Engineer: How does a nanobody grip a site where a tryptophan and small hydrophobic side chains lie among exposed backbone and charges of both signs? The target is a MerR family transcriptional regulator from an unclassified Pseudonocardia, possibly one domain of it.

Target sequence: MTDRPPTRANLASTSAAARSLGVHQSTLSRWASTGVVHPEARTVGGHMRWDLQKLRDELEAAGAVLPTSQD

Starting nanobody: QVQLVESGGGLVQPGGSLRLSCAASGFTISSGAVGWYRQAPGKQRELVARFTSSRPPSYADSVKGRFTISGDNAKNTVYLQMNSLKPEDTAVYYCNARRLDLLSDGGPDEYWGQGTQVTVSS

Predicted complex (target, then binder):
Amino acid sequence: MTDRPPTRANLASTSAAARSLGVHQSTLSRWASTGVVHPEARTVGGHMRWDLQKLRDELEAAGAVLPTSQD
Amino acid sequence: QVQLVESGGGLVQPGGSLRLSCAASGFTISSGAVGWYRQAPGKQRELVARFTSSRPPSYADSVKGRFTISGDNAKNTVYLQMNSLKPEDTAVYYCNARRLDLLSDGGPDEYWGQGTQVTVSS
């Protein structure tokens, strides 16, 4: 049993999130714009920021089969 | 061509149990997400449980601890075991399947069954 530490403080850029999934950045952006996935936040300049675990959960709920993450 | 066929609905007294089945054809249940939704008269359809073969299932708070979703890949069938049923569980229960190809530019494919009625009444 460990309560150390699931850190969720770090949010990824769209480019980093897309890279972690092996998809193009434009694909992830389109999924966000069509409501398949939801960024955790947006910067003042409008750039999306992602909680990677939430993103993976949303993709699995949409029917993606993701490999087990080691990142 | 995808087909999802629900079975196992019926009339049951409060506190009783039912087991729903969703037999899939044209869709391999391990290739996506399979779940159960329900819709009571006059209410919106709501997610009850979702299953993938590679991840723990998820449940709505209202059914957690009472319902269990599971899959049998050999039979290509997903089950919903419903225990401790309450009148509030009365609804049409629909099987839903989703598949998102990470390598395509498209959105997710989604399929629905015809529904099976569950009625919990004294």

Analyst: The structures and effects on binding discussed here all come from computation, not experiment. Numbering is sequential along each chain, without an antibody scheme.

Initially, the binder's CDR3 lays Leu100 and Leu102 against target Trp31 and Ala64, and also reaches Arg30, Val36 and Ala62. In CDR2, Arg50 rests on target Ala61, and Arg55 pairs with target Glu60.

Engineer: What happens with S54R, L103G and D105P together?

Analyst: Binder Ser54 in CDR2 and Leu103 in CDR3 have no steady contacts, while Asp105 meets target Arg30 through packing, a salt bridge and a backbone hydrogen bond. The modelled interaction gets stronger, making this the working design. Arg54 now lies against target Val65, Gly103 stays free, and Pro105 keeps only the packing on Arg30. Proline may stiffen the loop, but no single edit can take the credit.

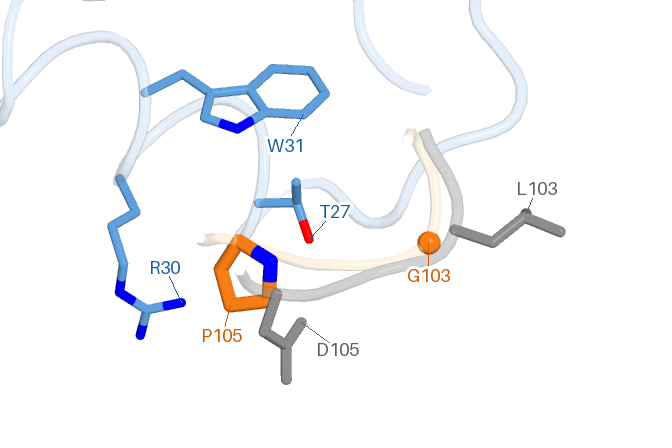
D105P and L103G near target Thr27, Arg30 and Trp31, with old side chains gray, new ones orange and target residues blue. These views use one predicted model apiece and draw its polar contacts as dashes; only those that persist from model to model count as bonds in the text.

Engineer: And G106A, further along CDR3?

Analyst: Gly106 makes a backbone hydrogen bond to target Trp31. With alanine the modelled interaction gets stronger, and the edit stays. Ala106 only grazes Trp31 in this variant, so contacts don't explain the gain; reduced backbone freedom might.

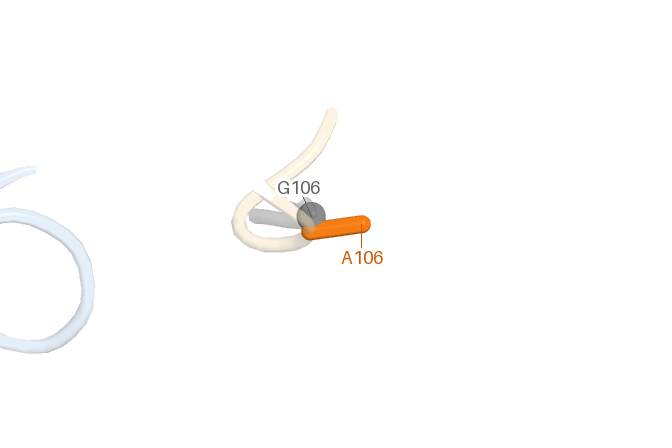
G106A, with no target residue close enough to be drawn.

Engineer: What about G107P next door?

Analyst: Gly107 just brushes target Val36. The modelled interaction strengthens, so proline joins the working design. Its touch on Val36 is equally light, but binder Leu102 regains packing against target Trp31. The ring plausibly helps by shaping the loop.

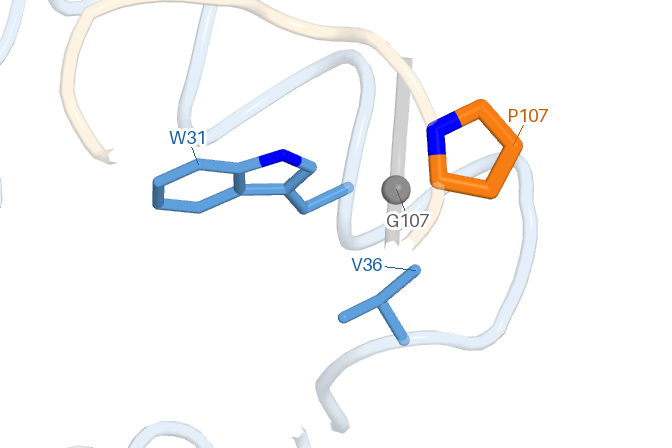
G107P beside target Trp31 and Val36.

Engineer: How does P108T fare?

Analyst: Pro108 in CDR3 sits against target Val36. Threonine makes the modelled interaction much weaker and is dropped. It only skims target Ala62, while binder Ser104 loses its backbone hydrogen bond to target Trp31 and binder Pro105 its packing on Thr27. Pro108 probably supplies both a hydrophobic contact and support for the preceding turn.

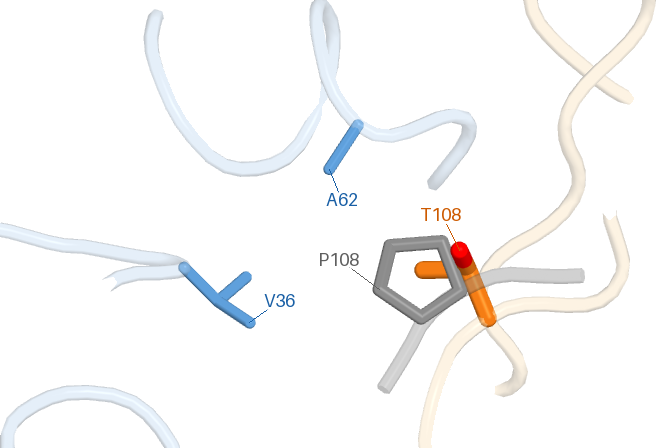
P108T with target Val36 and Ala62.

Engineer: Back in CDR2, what does R54T do?

Analyst: In the working design, Arg54 hydrogen-bonds to the backbone of target Leu66. The modelled interaction is about the same, and arginine is retained. Threonine lightly touches target Glu60, Val65 and Leu66, suggesting that the hydrogen bond is dispensable in this setting.

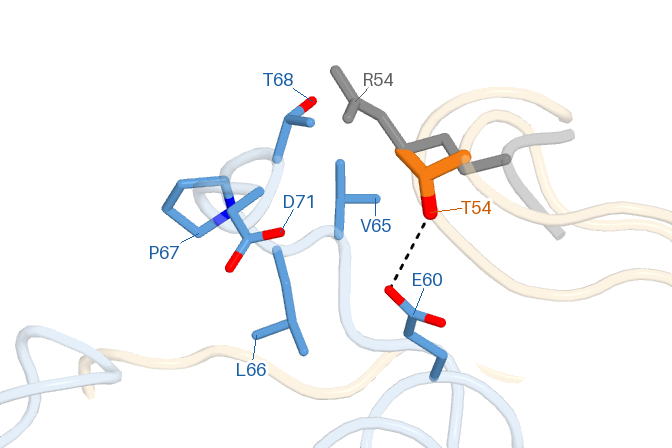
R54T near target Glu60, Val65, Leu66 and Pro67.

Engineer: What if a charge is reversed with R98E?

Analyst: Arg98, early in CDR3, leans on target Ala62. The modelled interaction becomes far weaker, so Arg98 stays. The variant has no reliable predicted placement from which to read contacts. An acid may be unwelcome near the backbone carbonyls at the end of this target helix, though losing arginine's shape could also matter.

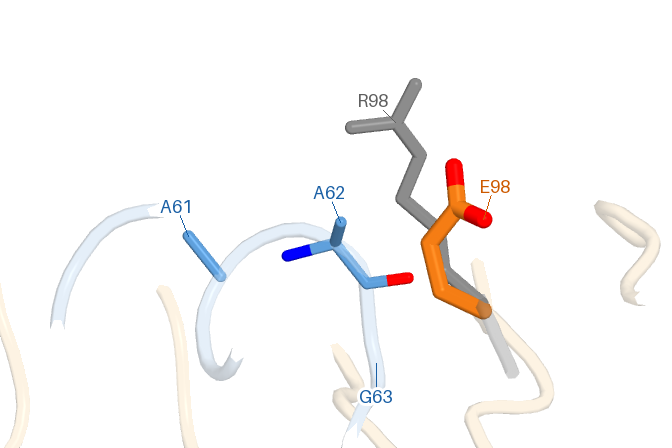
R98E overlaid on the working design's pose, by target Ala61, Ala62 and Gly63.

Engineer: What comes of a larger hydrophobic residue, with L102W?

Analyst: Leu102 in CDR3 nestles among target Val23, Trp31, Ala64 and Leu66. This variant's modelled interaction is much weaker, and it is set aside. Tryptophan contacts target Leu21, Val23, Leu59, Ala64, Leu66 and Pro67, and hydrogen-bonds to the Leu21 backbone, but no longer packs against Trp31. The bulky ring may distort the fit even while reaching more residues.

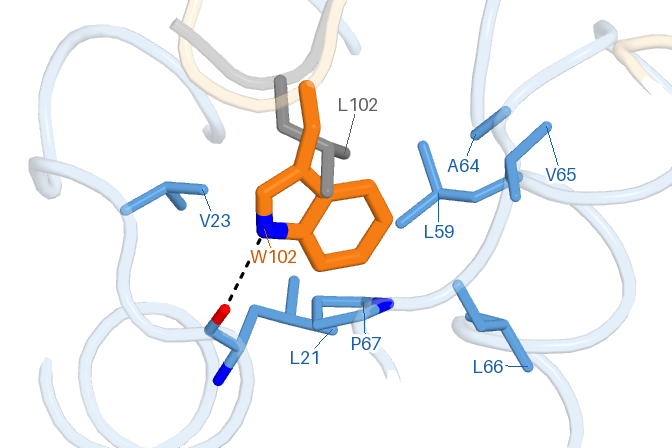
L102W among target Leu21, Val23, Leu59, Ala64, Leu66 and Pro67.

Engineer: And removing a side chain with R98G?

Analyst: That takes away the arginine resting on target Ala62. The modelled interaction weakens sharply, leaving the working design as it is. Glycine hardly reaches target Ala62 and Gly63, and a new hydrogen bond from binder Arg50 to the target Ala61 backbone doesn't compensate. Since glycine is neutral, arginine itself seems to contribute something.

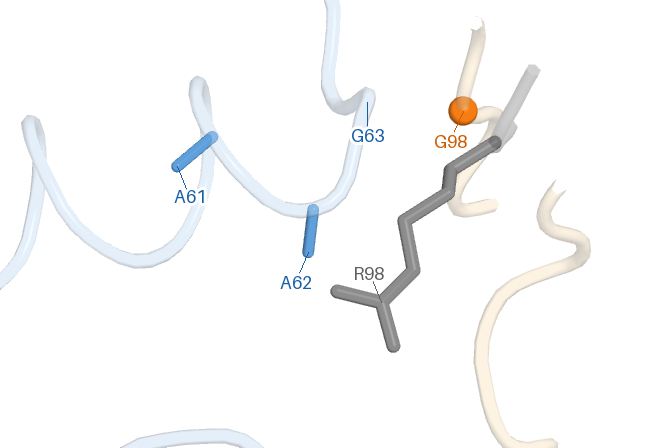
R98G beside target Ala61, Ala62 and Gly63.

Engineer: How about combining R54N, R98Y and R99V?

Analyst: Binder Arg54 bonds to the target Leu66 backbone, Arg98 lies on target Ala62, and Arg99 grazes target Ala62 and Gly63. Replacing all three gives a far weaker modelled interaction, and none of the edits is kept. No dependable binding geometry emerges. Losing Arg98 is a reasonable suspect, but this variant cannot separate the effects.

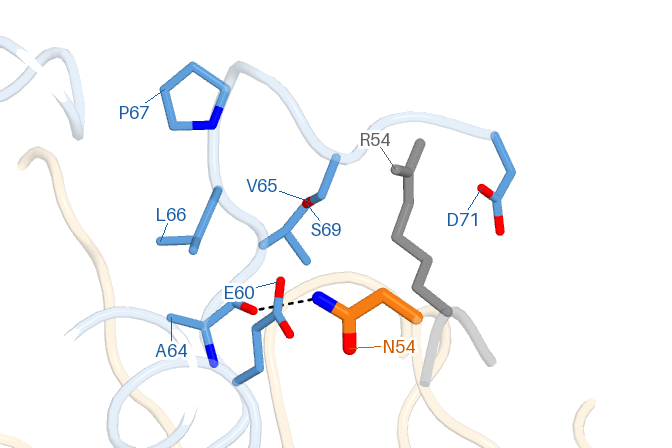
R54N with nearby target residues including Glu60, Ala64, Val65 and Leu66.

Engineer: What does P105Q do to CDR3?

Analyst: Pro105 presses against target Thr27 and Arg30. With glutamine, the modelled interaction gets much weaker, so proline remains. Gln105 only brushes target Ser26, Thr27 and Arg30, and binder Ser104 loses its backbone hydrogen bond to target Trp31. A compact ring likely suits this helix surface and holds the turn better than a flexible polar chain.

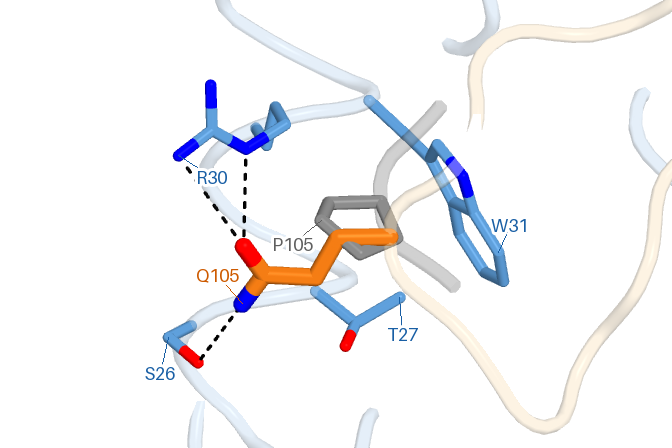
P105Q facing target Ser26, Thr27, Arg30 and Trp31.

Engineer: And D101S in the same loop?

Analyst: Asp101 has only glancing contact with target Trp31. The modelled interaction is essentially unchanged, and the edit isn't adopted. Serine touches Trp31 just as lightly. Binder Leu102 loses packing on target Trp31 and Ala64 without evident cost, so losing the Trp31 contact is unlikely to explain L102W by itself.

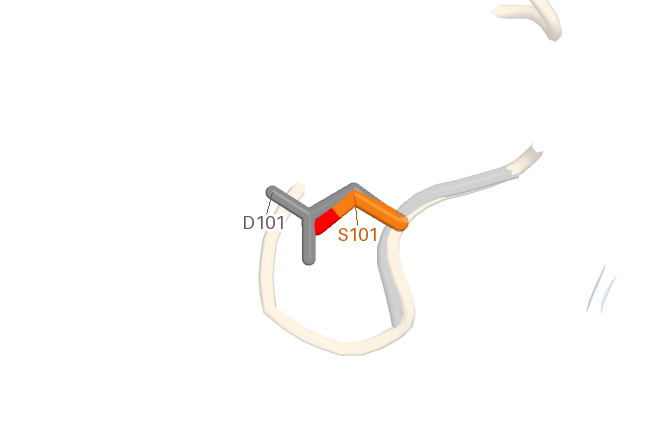
D101S, with no target residue near enough to appear.

Engineer: What follows from L100T?

Analyst: Leu100 in CDR3 fits against target Trp31, Ala62 and Ala64, and its backbone hydrogen-bonds to that of Gly63. The modelled interaction gets far weaker, and leucine is kept. Threonine preserves that bond and the Trp31 and Ala64 contacts, but trades packing on Ala62 for a hydrogen bond to its backbone. Binder Leu102 loses the same contacts as with D101S, so the likelier cause is a shorter, more polar side chain in a hydrophobic spot.

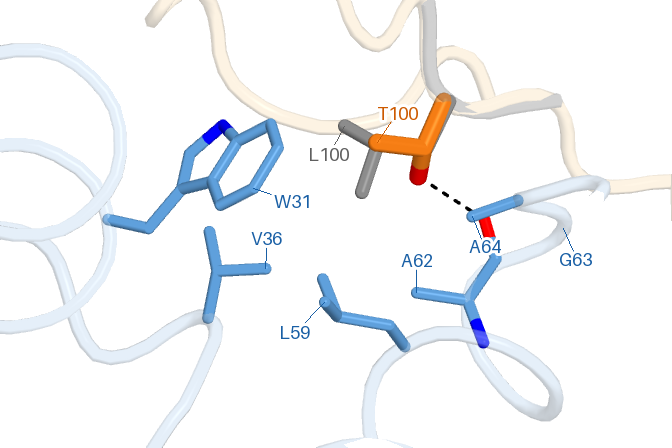
L100T amid target Trp31, Val36, Leu59, Ala62, Gly63 and Ala64.

Engineer: How does R98I compare?

Analyst: Here isoleucine replaces the arginine lying against target Ala62. The result is a much weaker modelled interaction, and the edit is discarded. The variant cannot be placed on the target with confidence. With acidic, minimal and hydrophobic replacements all disfavored, the position appears to need arginine's reach, its positive charge or both.

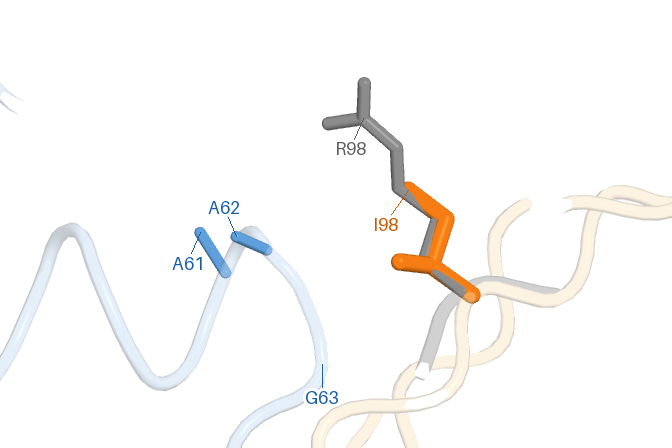
R98I superimposed on the working design's pose, near target Ala61, Ala62 and Gly63.

Engineer: Over in CDR1, what about G32H?

Analyst: Gly32 skims target Gly63 and Val65. The modelled interaction gets weaker, so glycine stays. Histidine finds no steady partner. Its bulk may be awkward beside this target loop, though the contacts don't establish that.

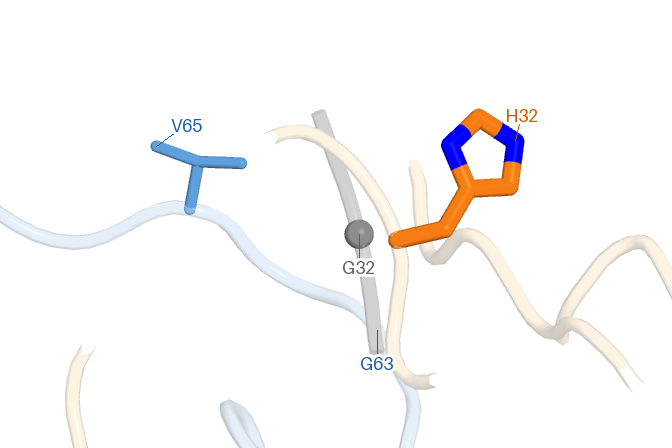
G32H near target Gly63 and Val65.

Engineer: What happens when S30Y, R50Y and L100G change all three loops?

Analyst: Binder Ser30 brushes target Val65, Arg50 rests on target Ala61, and Leu100 engages target Trp31 and Ala62 through Ala64. The modelled interaction weakens greatly, and the working design stands. There is no trustworthy pose to inspect. Removing leucine's hydrophobic bulk would fit the L100T result, but either tyrosine could contribute.

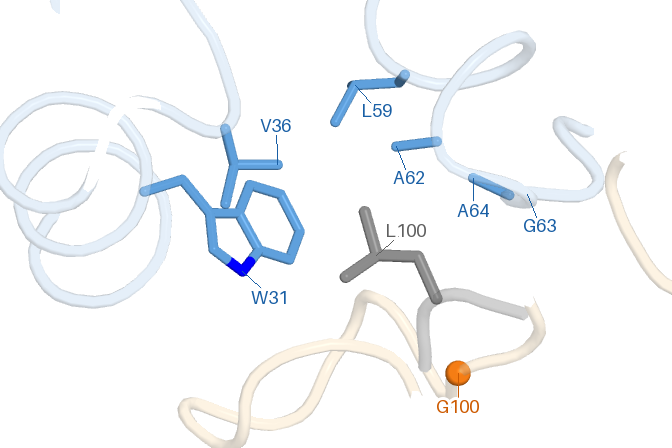
L100G laid onto the working design's pose, with target residues including Trp31, Ala62, Gly63 and Ala64.

Engineer: And R55P in CDR2?

Analyst: Arg55 forms salt bridges with target Asp57 and Glu60 and lies against the latter. The modelled interaction gets stronger, and the edit is carried forward. Pro55 has no steady contact itself, but binder Thr52 now meets target Glu60, Ser53 meets target Val65, and Arg54 forms a salt bridge with target Asp57. Proline seems to rearrange CDR2 so that the neighboring arginine takes over the acidic patch.

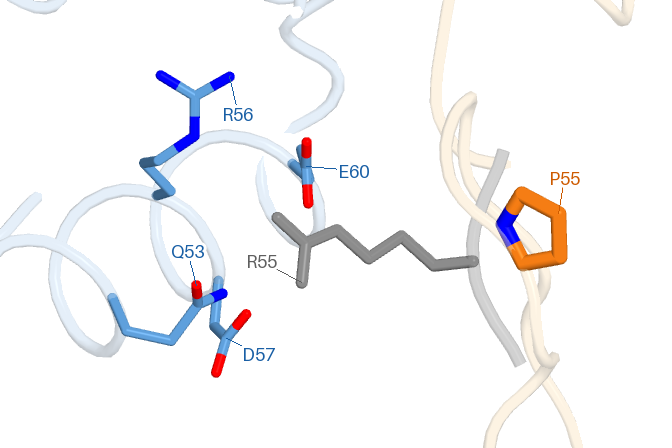
R55P opposite target Gln53, Arg56, Asp57 and Glu60.

Engineer: Which design comes out best overall?

Analyst: The one carrying S54R, R55P, L103G, D105P, G106A and G107P. Its modelled interaction is far stronger than the starting design's, and its interface is predicted with confidence.

Final sequence: QVQLVESGGGLVQPGGSLRLSCAASGFTISSGAVGWYRQAPGKQRELVARFTSRPPPSYADSVKGRFTISGDNAKNTVYLQMNSLKPEDTAVYYCNARRLDLGSPAPPDEYWGQGTQVTVSS

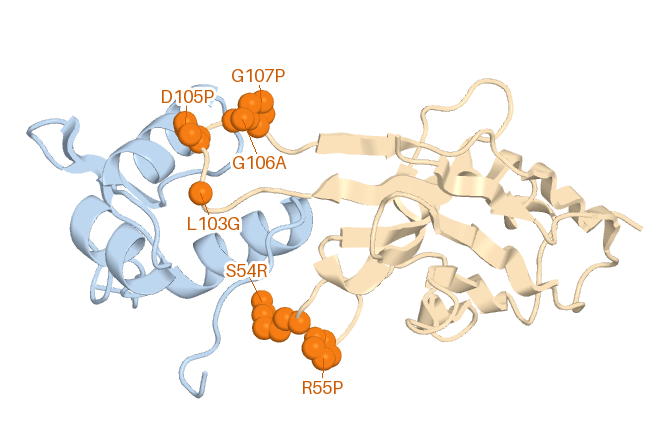
The whole final complex, with the target pale blue, the binder pale orange and side chains that differ from the start as orange spheres.

Engineer: So what does this target want from a binder?

Analyst: The predictions favor leucine-sized hydrophobic side chains around target Trp31. Binder Leu100 also covers target Ala62 and Ala64 and pairs with the Gly63 backbone, while Leu102 reaches target Val23 and Leu66. Alongside, they favor the long, positive Arg98 over target Ala62, with Arg50 remaining on target Ala61.

They also favor an apparently restrained CDR3: Pro105 on target Thr27 and Arg30, Pro108 on target Val36 and Ala62, and alanine and proline between them. Binder Ser104 and Ala106 make backbone hydrogen bonds to target Trp31. In CDR2, the favored arrangement has Pro55 beside an Arg54 that pairs with target Asp57 and Glu60.

Binder position 101 tolerates serine. The changes to avoid, by these predictions, are replacing Arg98, making Leu100 smaller and polar, enlarging Leu102 to tryptophan or Gly32 to histidine, and exchanging Pro105 or Pro108 for polar side chains.